Binder mutations against a Bacteroidota thiol-disulfide isomerase

The target was a thiol-disulfide isomerase from Bacteroidota.

Target sequence: MLSIFTLFSQETITWETNYETALLKAKKENKLILMNFSGSDWCANCIRLEKAVFTTDAFFNYSKDKFILLRLDFPQRSKNKLSEEQTKHNEALAEKFNPEGEFPLVIILNTSGKTVGKTGYVDGGADPFIKTIEKIIN

Starting minibinder sequence: DDDDNLTPEEQKMREAYYKFLFRYKRGVRRYNRIVAQGGNDVVATEELIRDVERLIREVREKGSNDLMDALVAALQALLAALLQ

Co-folded model of the target and the binder:
Amino acid sequence: MLSIFTLFSQETITWETNYETALLKAKKENKLILMNFSGSDWCANCIRLEKAVFTTDAFFNYSKDKFILLRLDFPQRSKNKLSEEQTKHNEALAEKFNPEGEFPLVIILNTSGKTVGKTGYVDGGADPFIKTIEKIIN
Amino acid sequence: DDDDNLTPEEQKMREAYYKFLFRYKRGVRRYNRIVAQGGNDVVATEELIRDVERLIREVREKGSNDLMDALVAALQALLAALLQ
């Protein structure tokens, strides 16, 4: 009994941090990419989105068969500083996909890396967010 | 940099500052990349001028504090350099 519950409780949401890796996986698995621009230590709505949507079972169950998840973080506190390589990677993607500097910004990409749609913060937790994503992809 | 005691208004100003700083840095990086790749530096300069002018207006509309004033000063210095 305990080992069965432990297996179910160890479900994790895996977020890529590398665009080319996410694109290769999306092509291999025939999935879209959900790309999130976040300010994890300064952006209130980014933090709310992560806590109310991205870490929930509802979002995990919805997204696991549809999306490769890609997280692009832009922390500002020195204790959270990313490597130079990861910082340059995230900045290059922001130049291409987030020229207006929106936070949070969620972009849906197809397997060719083309934008299917985008959304900002959606209040109300996982269900309204999922409905917004469904409107974008359907 | 650990500013957990901010009022709601100060928090909104700090978030706005980081969004403006992000746009400033992106504009400069884009300009530098275009020039480094042998692109049309006249077009790149005109694009950055427009971005900087728009950014100055938006920062001033948001309000004033030490960080915002420093950002405006940096943007004005960049604009002056671009206009020569």

Every structure and outcome here reflects a computer prediction of the interface, not a laboratory measurement.

Trial 1 made the mutation D1N in the starting binder, which served as the parent sequence, and the predicted effect was neutral. Aspartate and asparagine alike only grazed target R77 from this loop position at the binder's N terminus. Binder D2 lost its salt bridge to R77 at no apparent cost, suggesting that little depended on that charge pair. The mutation was not kept.

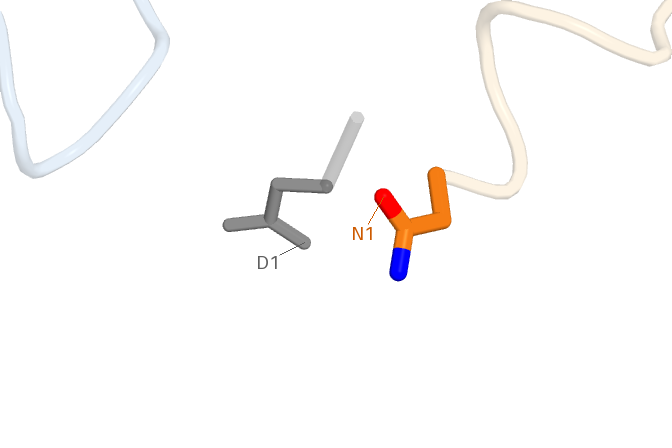
D1N, with the old binder overlaid on the new pose, the old side chain in gray and the new one in orange; target residues, blue in close-ups, are too distant to appear here. Here and below, any dashes link polar atoms that lie close in one sampled model; the text goes by what most predictions agree on, which may be fewer bonds.

Trial 2 tested F22V, with a neutral predicted effect. In the binder's first helix, phenylalanine had rested against target F74, A94, G101 and F103, whereas the smaller valine reached only F74 and F103. Binder R23 gained contact with target G101, binder R26 gained a hydrogen bond to the backbone of target N98, and binder D2 lost its salt bridge to target R77. The full aromatic ring therefore seemed dispensable, but the parent sequence stayed as it was.

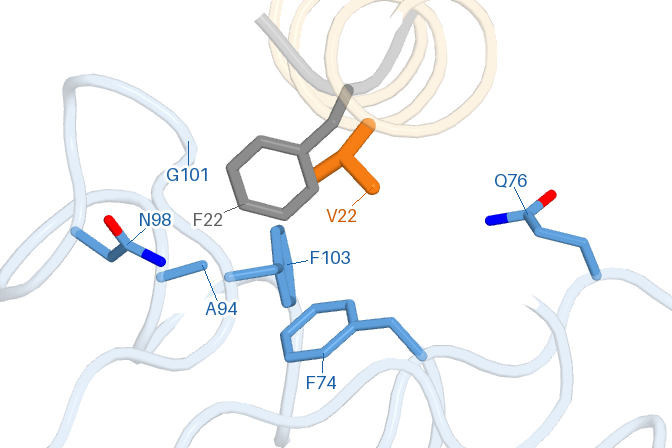
F22V beside target F74, Q76, A94, N98, G101 and F103.

For E15L, in trial 3, the predicted effect was negative. This first-helix glutamate had lain against target W42, C43 and A44 and formed a hydrogen bond with the A44 backbone. Leucine, whose side chain cannot make that bond, touched W42 and F103 instead, and the binder shifted. Binder L6 and R14 now met target W42, and binder Q11 bonded to the A44 backbone, but binder K19 left W42, and binder R29 and R33 lost their salt bridges to target E91 and E95. The glutamate may have helped hold the helix in place, and it was retained.

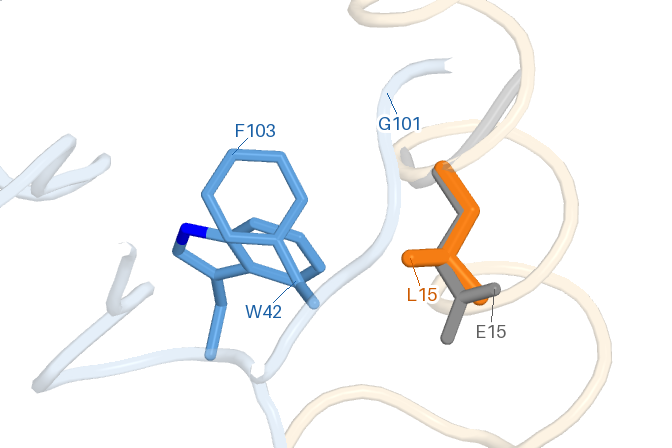
E15L with target W42, G101 and F103, the old binder overlaid on the new pose.

Trial 4 introduced R54K, and its predicted effect was neutral. From the binder's second helix, arginine had formed a salt bridge with target E100. Lysine kept the positive charge but made no lasting contact with the target, so this bridge appeared to contribute little by itself. R54 remained.

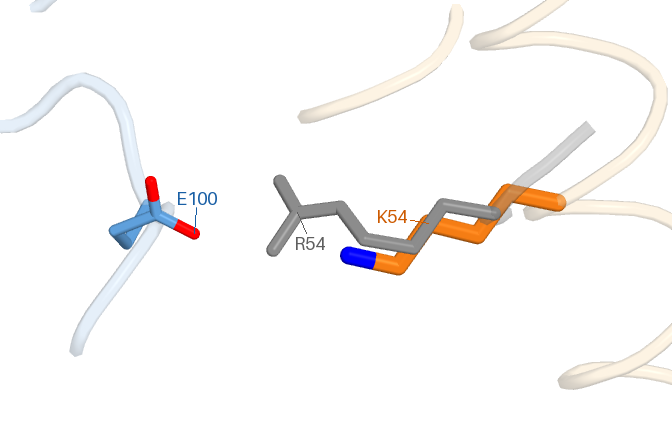
R54K shown with target E100.

In trial 5, F22L had a positive predicted effect. Leucine kept the contacts with target F74 and F103 and gave up those with A94 and G101. As with valine, binder R23 reached target G101, binder R26 bonded to the backbone of target N98, and binder D2 lost its bridge to target R77. The contacts thus did not explain why leucine helped where valine had not, although its longer side chain may have fitted the aromatic rings more snugly. The F22L variant became the parent sequence.

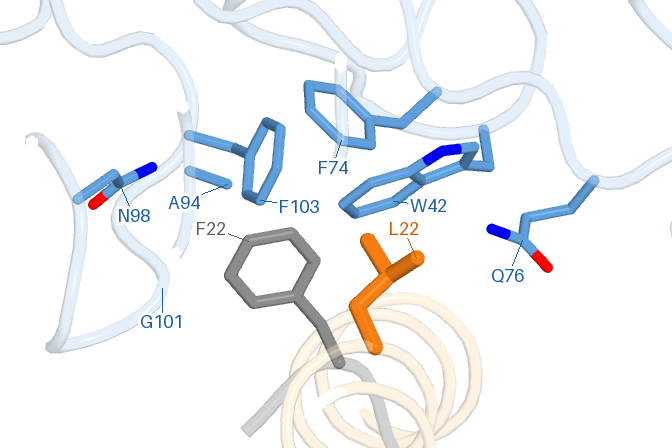
F22L among target W42, F74, Q76, A94, N98, G101 and F103.

Trial 6 tried L22I, for a neutral predicted effect. Isoleucine met target F74 and F103 just as leucine had, and binder R29 gained a salt bridge to target E95. This hydrophobic patch seemed to accept either branching pattern in a side chain of that size. Leucine was carried forward.

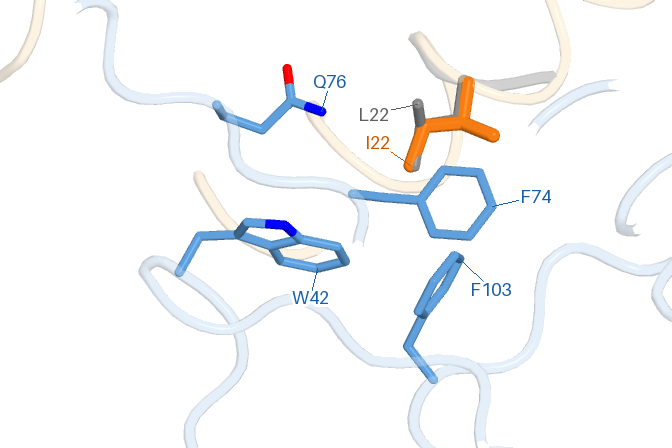
L22I next to target W42, F74, Q76 and F103.

The mutation in trial 7 was R23N, and the predicted effect was strongly negative. Arginine had reached from the first helix to lie against target G101, while the shorter asparagine only brushed E100 and G101. Binder K19 lost contact with target F103, and binder R54 lost its salt bridge to E100. New contacts from binder L22 to target W42 and from binder R29 to target E95 did not compensate. A long, positive side chain probably suited this acidic loop, though the trial could not separate length from charge. R23 stayed.

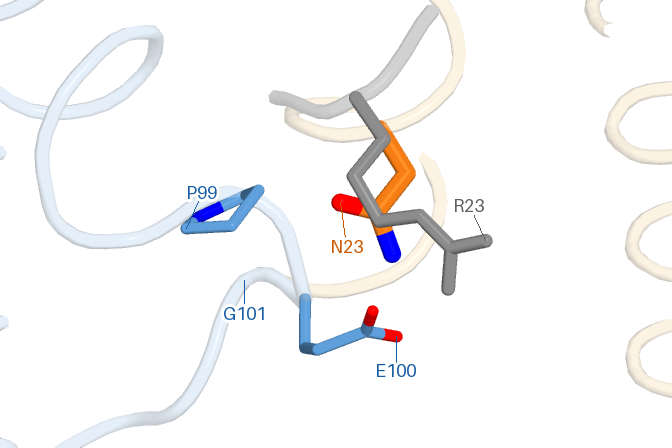
R23N with target P99, E100 and G101.

Trial 8 made R26Y, whose predicted effect was neutral. This first-helix arginine had touched target E95 and P99 and formed hydrogen bonds with the backbone of N98 and P99. Tyrosine bonded to the backbone of A94 and N98 and lay across A94, E95, N98 and P99. Elsewhere, binder K25 gained a salt bridge to target E91 and binder R23 met target E100, but binder R14 came near the similarly charged target R77. The gains and costs may have balanced, and the parent sequence was unchanged.

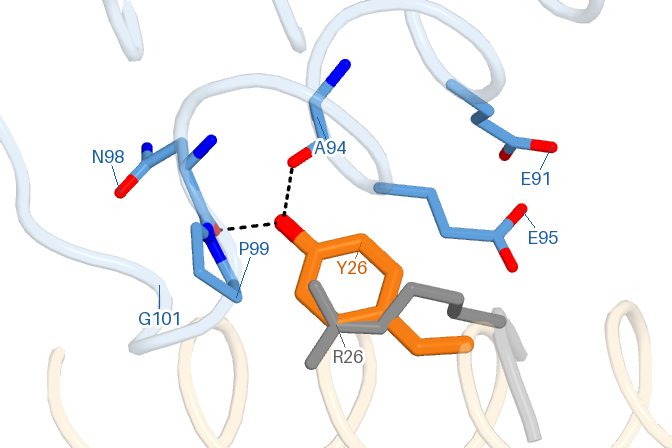
R26Y beside target E91, A94, E95, N98, P99 and G101.

With E15F in trial 9, the predicted effect was strongly negative. Glutamate had contacted target W42 and C43 and bonded to the A44 backbone. The phenylalanine variant could not be placed reliably on the target, so its contacts could not be interpreted. A bulky ring with no hydrogen-bond acceptor was plausibly a poor match for this site, and it was dropped.

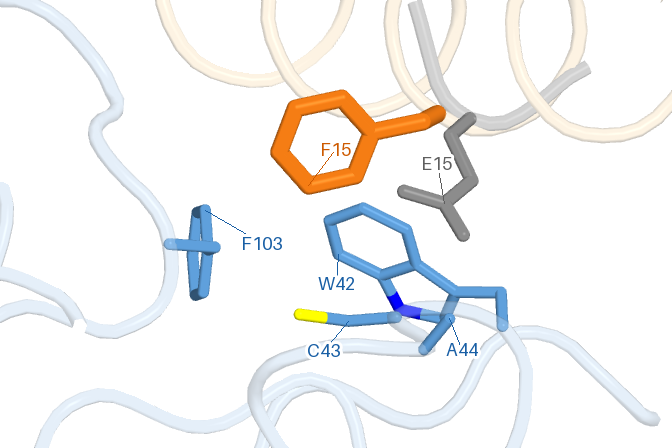
E15F shown with target W42, C43, A44 and F103.

Trial 10 tested R26I, and the predicted effect was positive. Isoleucine gave up arginine's hydrogen bonds to the backbone of target N98 and P99, kept contact with E95 and P99, and added A94. Its neighbors gained contacts too: binder L22 with target A94, binder R23 with target E100, and binder R29 with target A92. A compact hydrophobic side chain may have let the first helix settle more closely against the target. R26I joined F22L in the parent sequence.

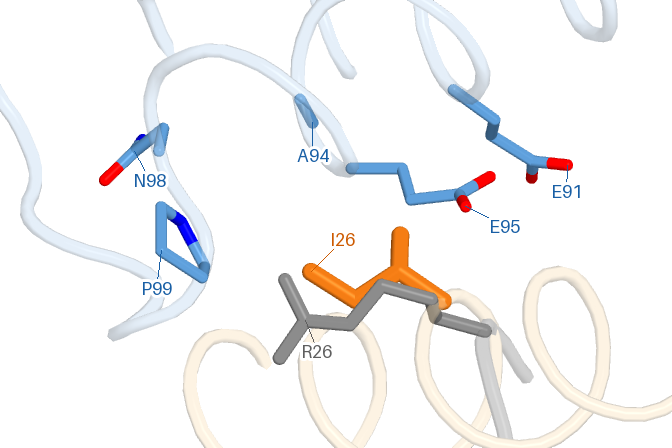
R26I among target E91, A94, E95, N98 and P99.

In trial 11, L22W gave a strongly negative predicted effect. Tryptophan retained leucine's contacts with target F74, A94 and F103 and extended to N98 and G101. However, binder R23 lost target G101, and binder I26 lost target P99. The large double ring may have crowded this loop, and touching more residues did not make for a better design. The mutation was discarded.

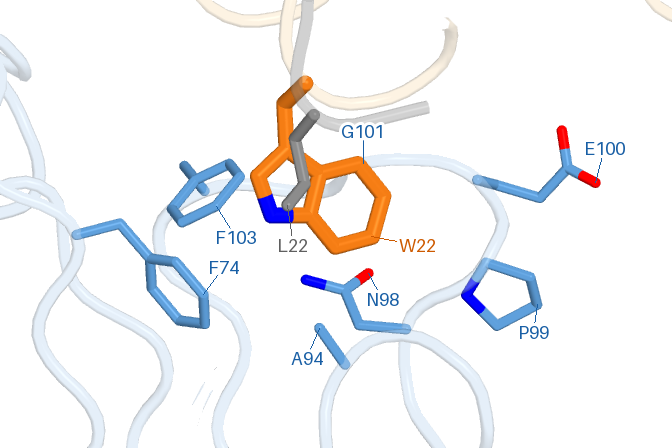
L22W with target F74, A94, N98, P99, E100, G101 and F103.

Trial 12 introduced L22Y, and here the predicted effect was neutral. Tyrosine kept leucine's partners, added target G101 and formed a hydrogen bond to the backbone of target N98. Binder I26 and R33 gained contacts with target E91 and E95, respectively. Binder R23 and I26 lost the same contacts as with tryptophan, so those losses alone could not explain the earlier penalty. Tyrosine's smaller ring and added hydrogen bond may have made the difference. The parent sequence kept L22.

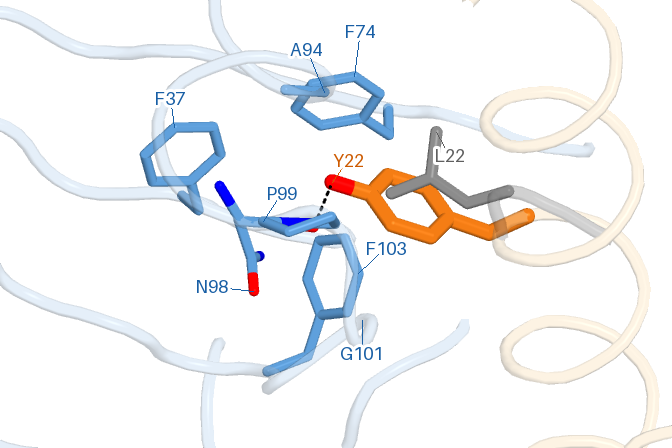
L22Y beside target F37, F74, A94, N98, P99, G101 and F103.

For K19V, in trial 13, the predicted effect was neutral. This first-helix lysine had leaned on target W42 and F103, while valine touched W42 and G101. Binder E15 lost contact with target C43, and binder R23 with target G101. The tolerance for valine suggested that lysine's hydrocarbon portion mattered more here than its charge. K19 was retained.

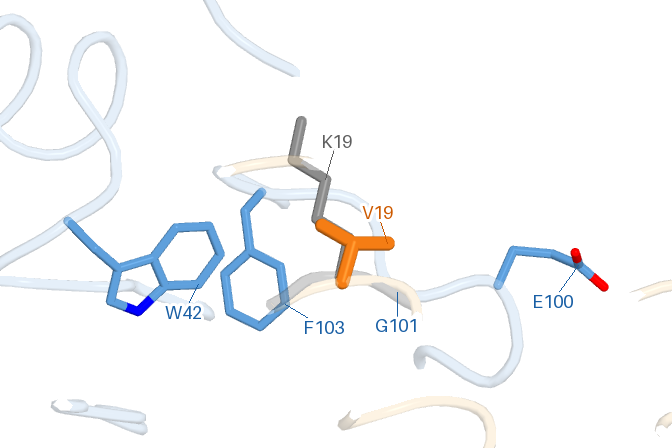
K19V next to target W42, E100, G101 and F103.

Trial 14 made I26L, with a neutral predicted effect. Leucine covered target A94, E95 and P99, as isoleucine had, and also reached E91. Meanwhile binder L22 lost target A94, and binder R23 lost target G101. Either aliphatic side chain seemed to suit this surface, and isoleucine stayed in place.

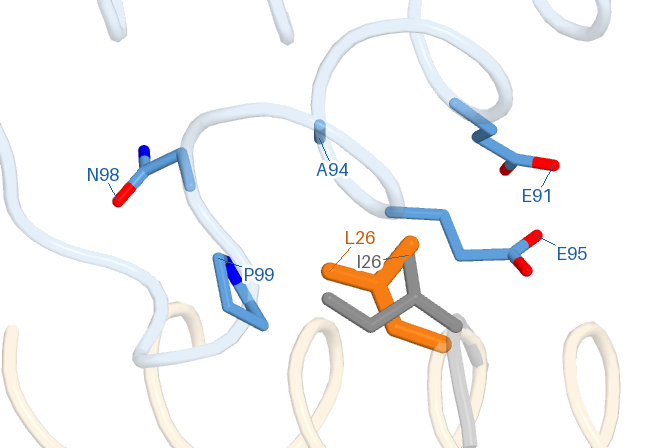
I26L with target E91, A94, E95, N98 and P99.

K19I followed in trial 15, and its predicted effect was neutral. Like valine, isoleucine kept target W42 and exchanged F103 for G101, while binder R23 lost its own contact with G101. A somewhat larger hydrophobic group apparently offered no advantage, and it was not adopted.

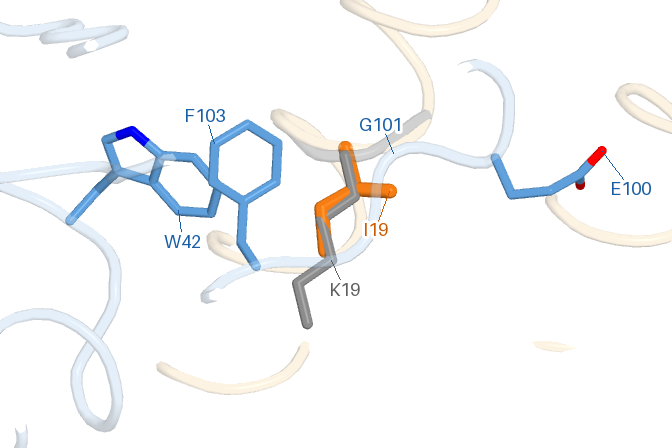
K19I shown with target W42, E100, G101 and F103.

In trial 16, E15M had a negative predicted effect. Methionine lay against target W42, C43 and A44, covering much the same surface as glutamate, but lacked the hydrogen bond to the A44 backbone. All three hydrophobic replacements had now fared worse than glutamate, pointing to its carboxylate as the likely useful feature. E15 remained in the parent sequence.

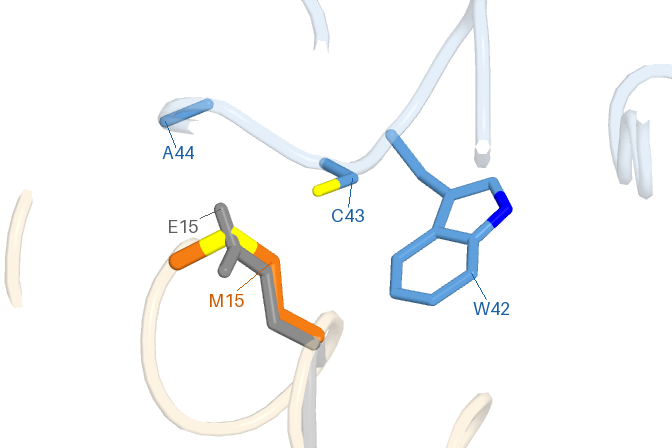
E15M beside target W42, C43 and A44.

Trial 17 tested N65D, and the predicted effect was positive. Neither asparagine nor aspartate at this binder loop position made lasting contact with the target, so the contacts did not explain the result. An influence on the binder's own fold or overall charge was possible but untested. N65D was taken into the parent sequence.

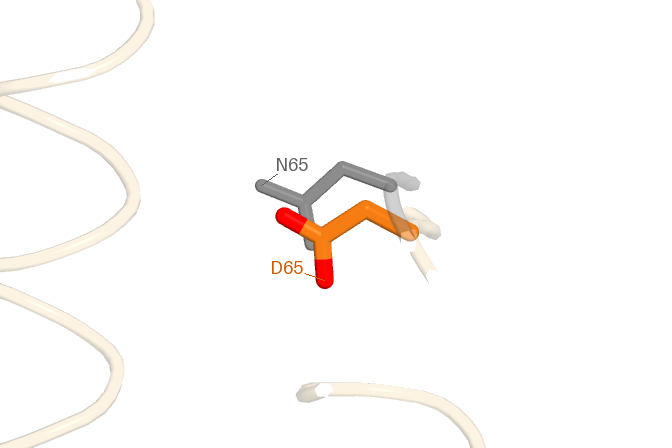
N65D, with no target residue near enough to be drawn.

The best design overall carried F22L+R26I+N65D, and the combined predicted effect relative to the starting binder was strongly positive. Its interface was predicted with confidence.

Final binder sequence: DDDDNLTPEEQKMREAYYKFLLRYKIGVRRYNRIVAQGGNDVVATEELIRDVERLIREVREKGSDDLMDALVAALQALLAALLQ

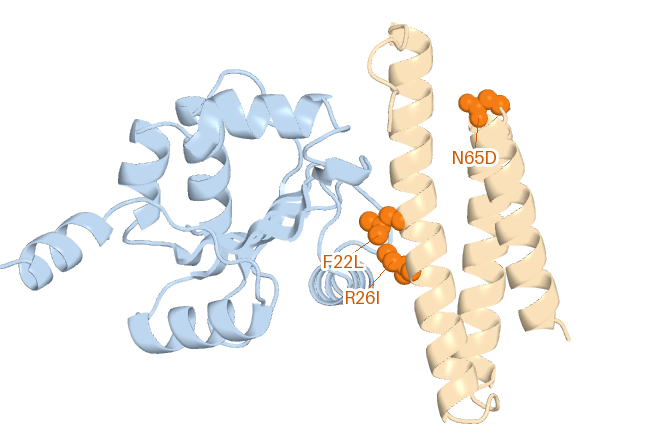
The whole final complex, with the target in pale blue, the binder in pale orange and the side chains changed by F22L+R26I+N65D as orange spheres.

Against this target, the predictions favored an interface carried mainly by the binder's first helix, with medium-sized hydrophobic side chains at its center. Leucine or isoleucine suited binder position 22, against target F74 and F103, and tyrosine was tolerated there. Isoleucine or leucine suited binder position 26, against target A94, E95 and P99. Alongside these, the predictions favored glutamate at binder position 15, bonded to the backbone of target A44, and arginine at binder position 23, which lay against target E100 and G101 and formed a salt bridge with E100 in the final design. Binder position 19 accepted lysine, valine or isoleucine beside target W42, and aspartate was preferred to asparagine at position 65, away from the interface.

The final model also placed binder Q11 and Y18 at target W42, and binder K25, R29, R30 and R33 along the acidic target residues E91 and E95, although no trial varied those binder positions. Salt bridges from binder D2 and R54 appeared dispensable. The changes to avoid, according to the predictions, were a hydrophobic replacement for binder E15, a ring as large as tryptophan's at position 22, and a short, uncharged side chain such as asparagine at position 23.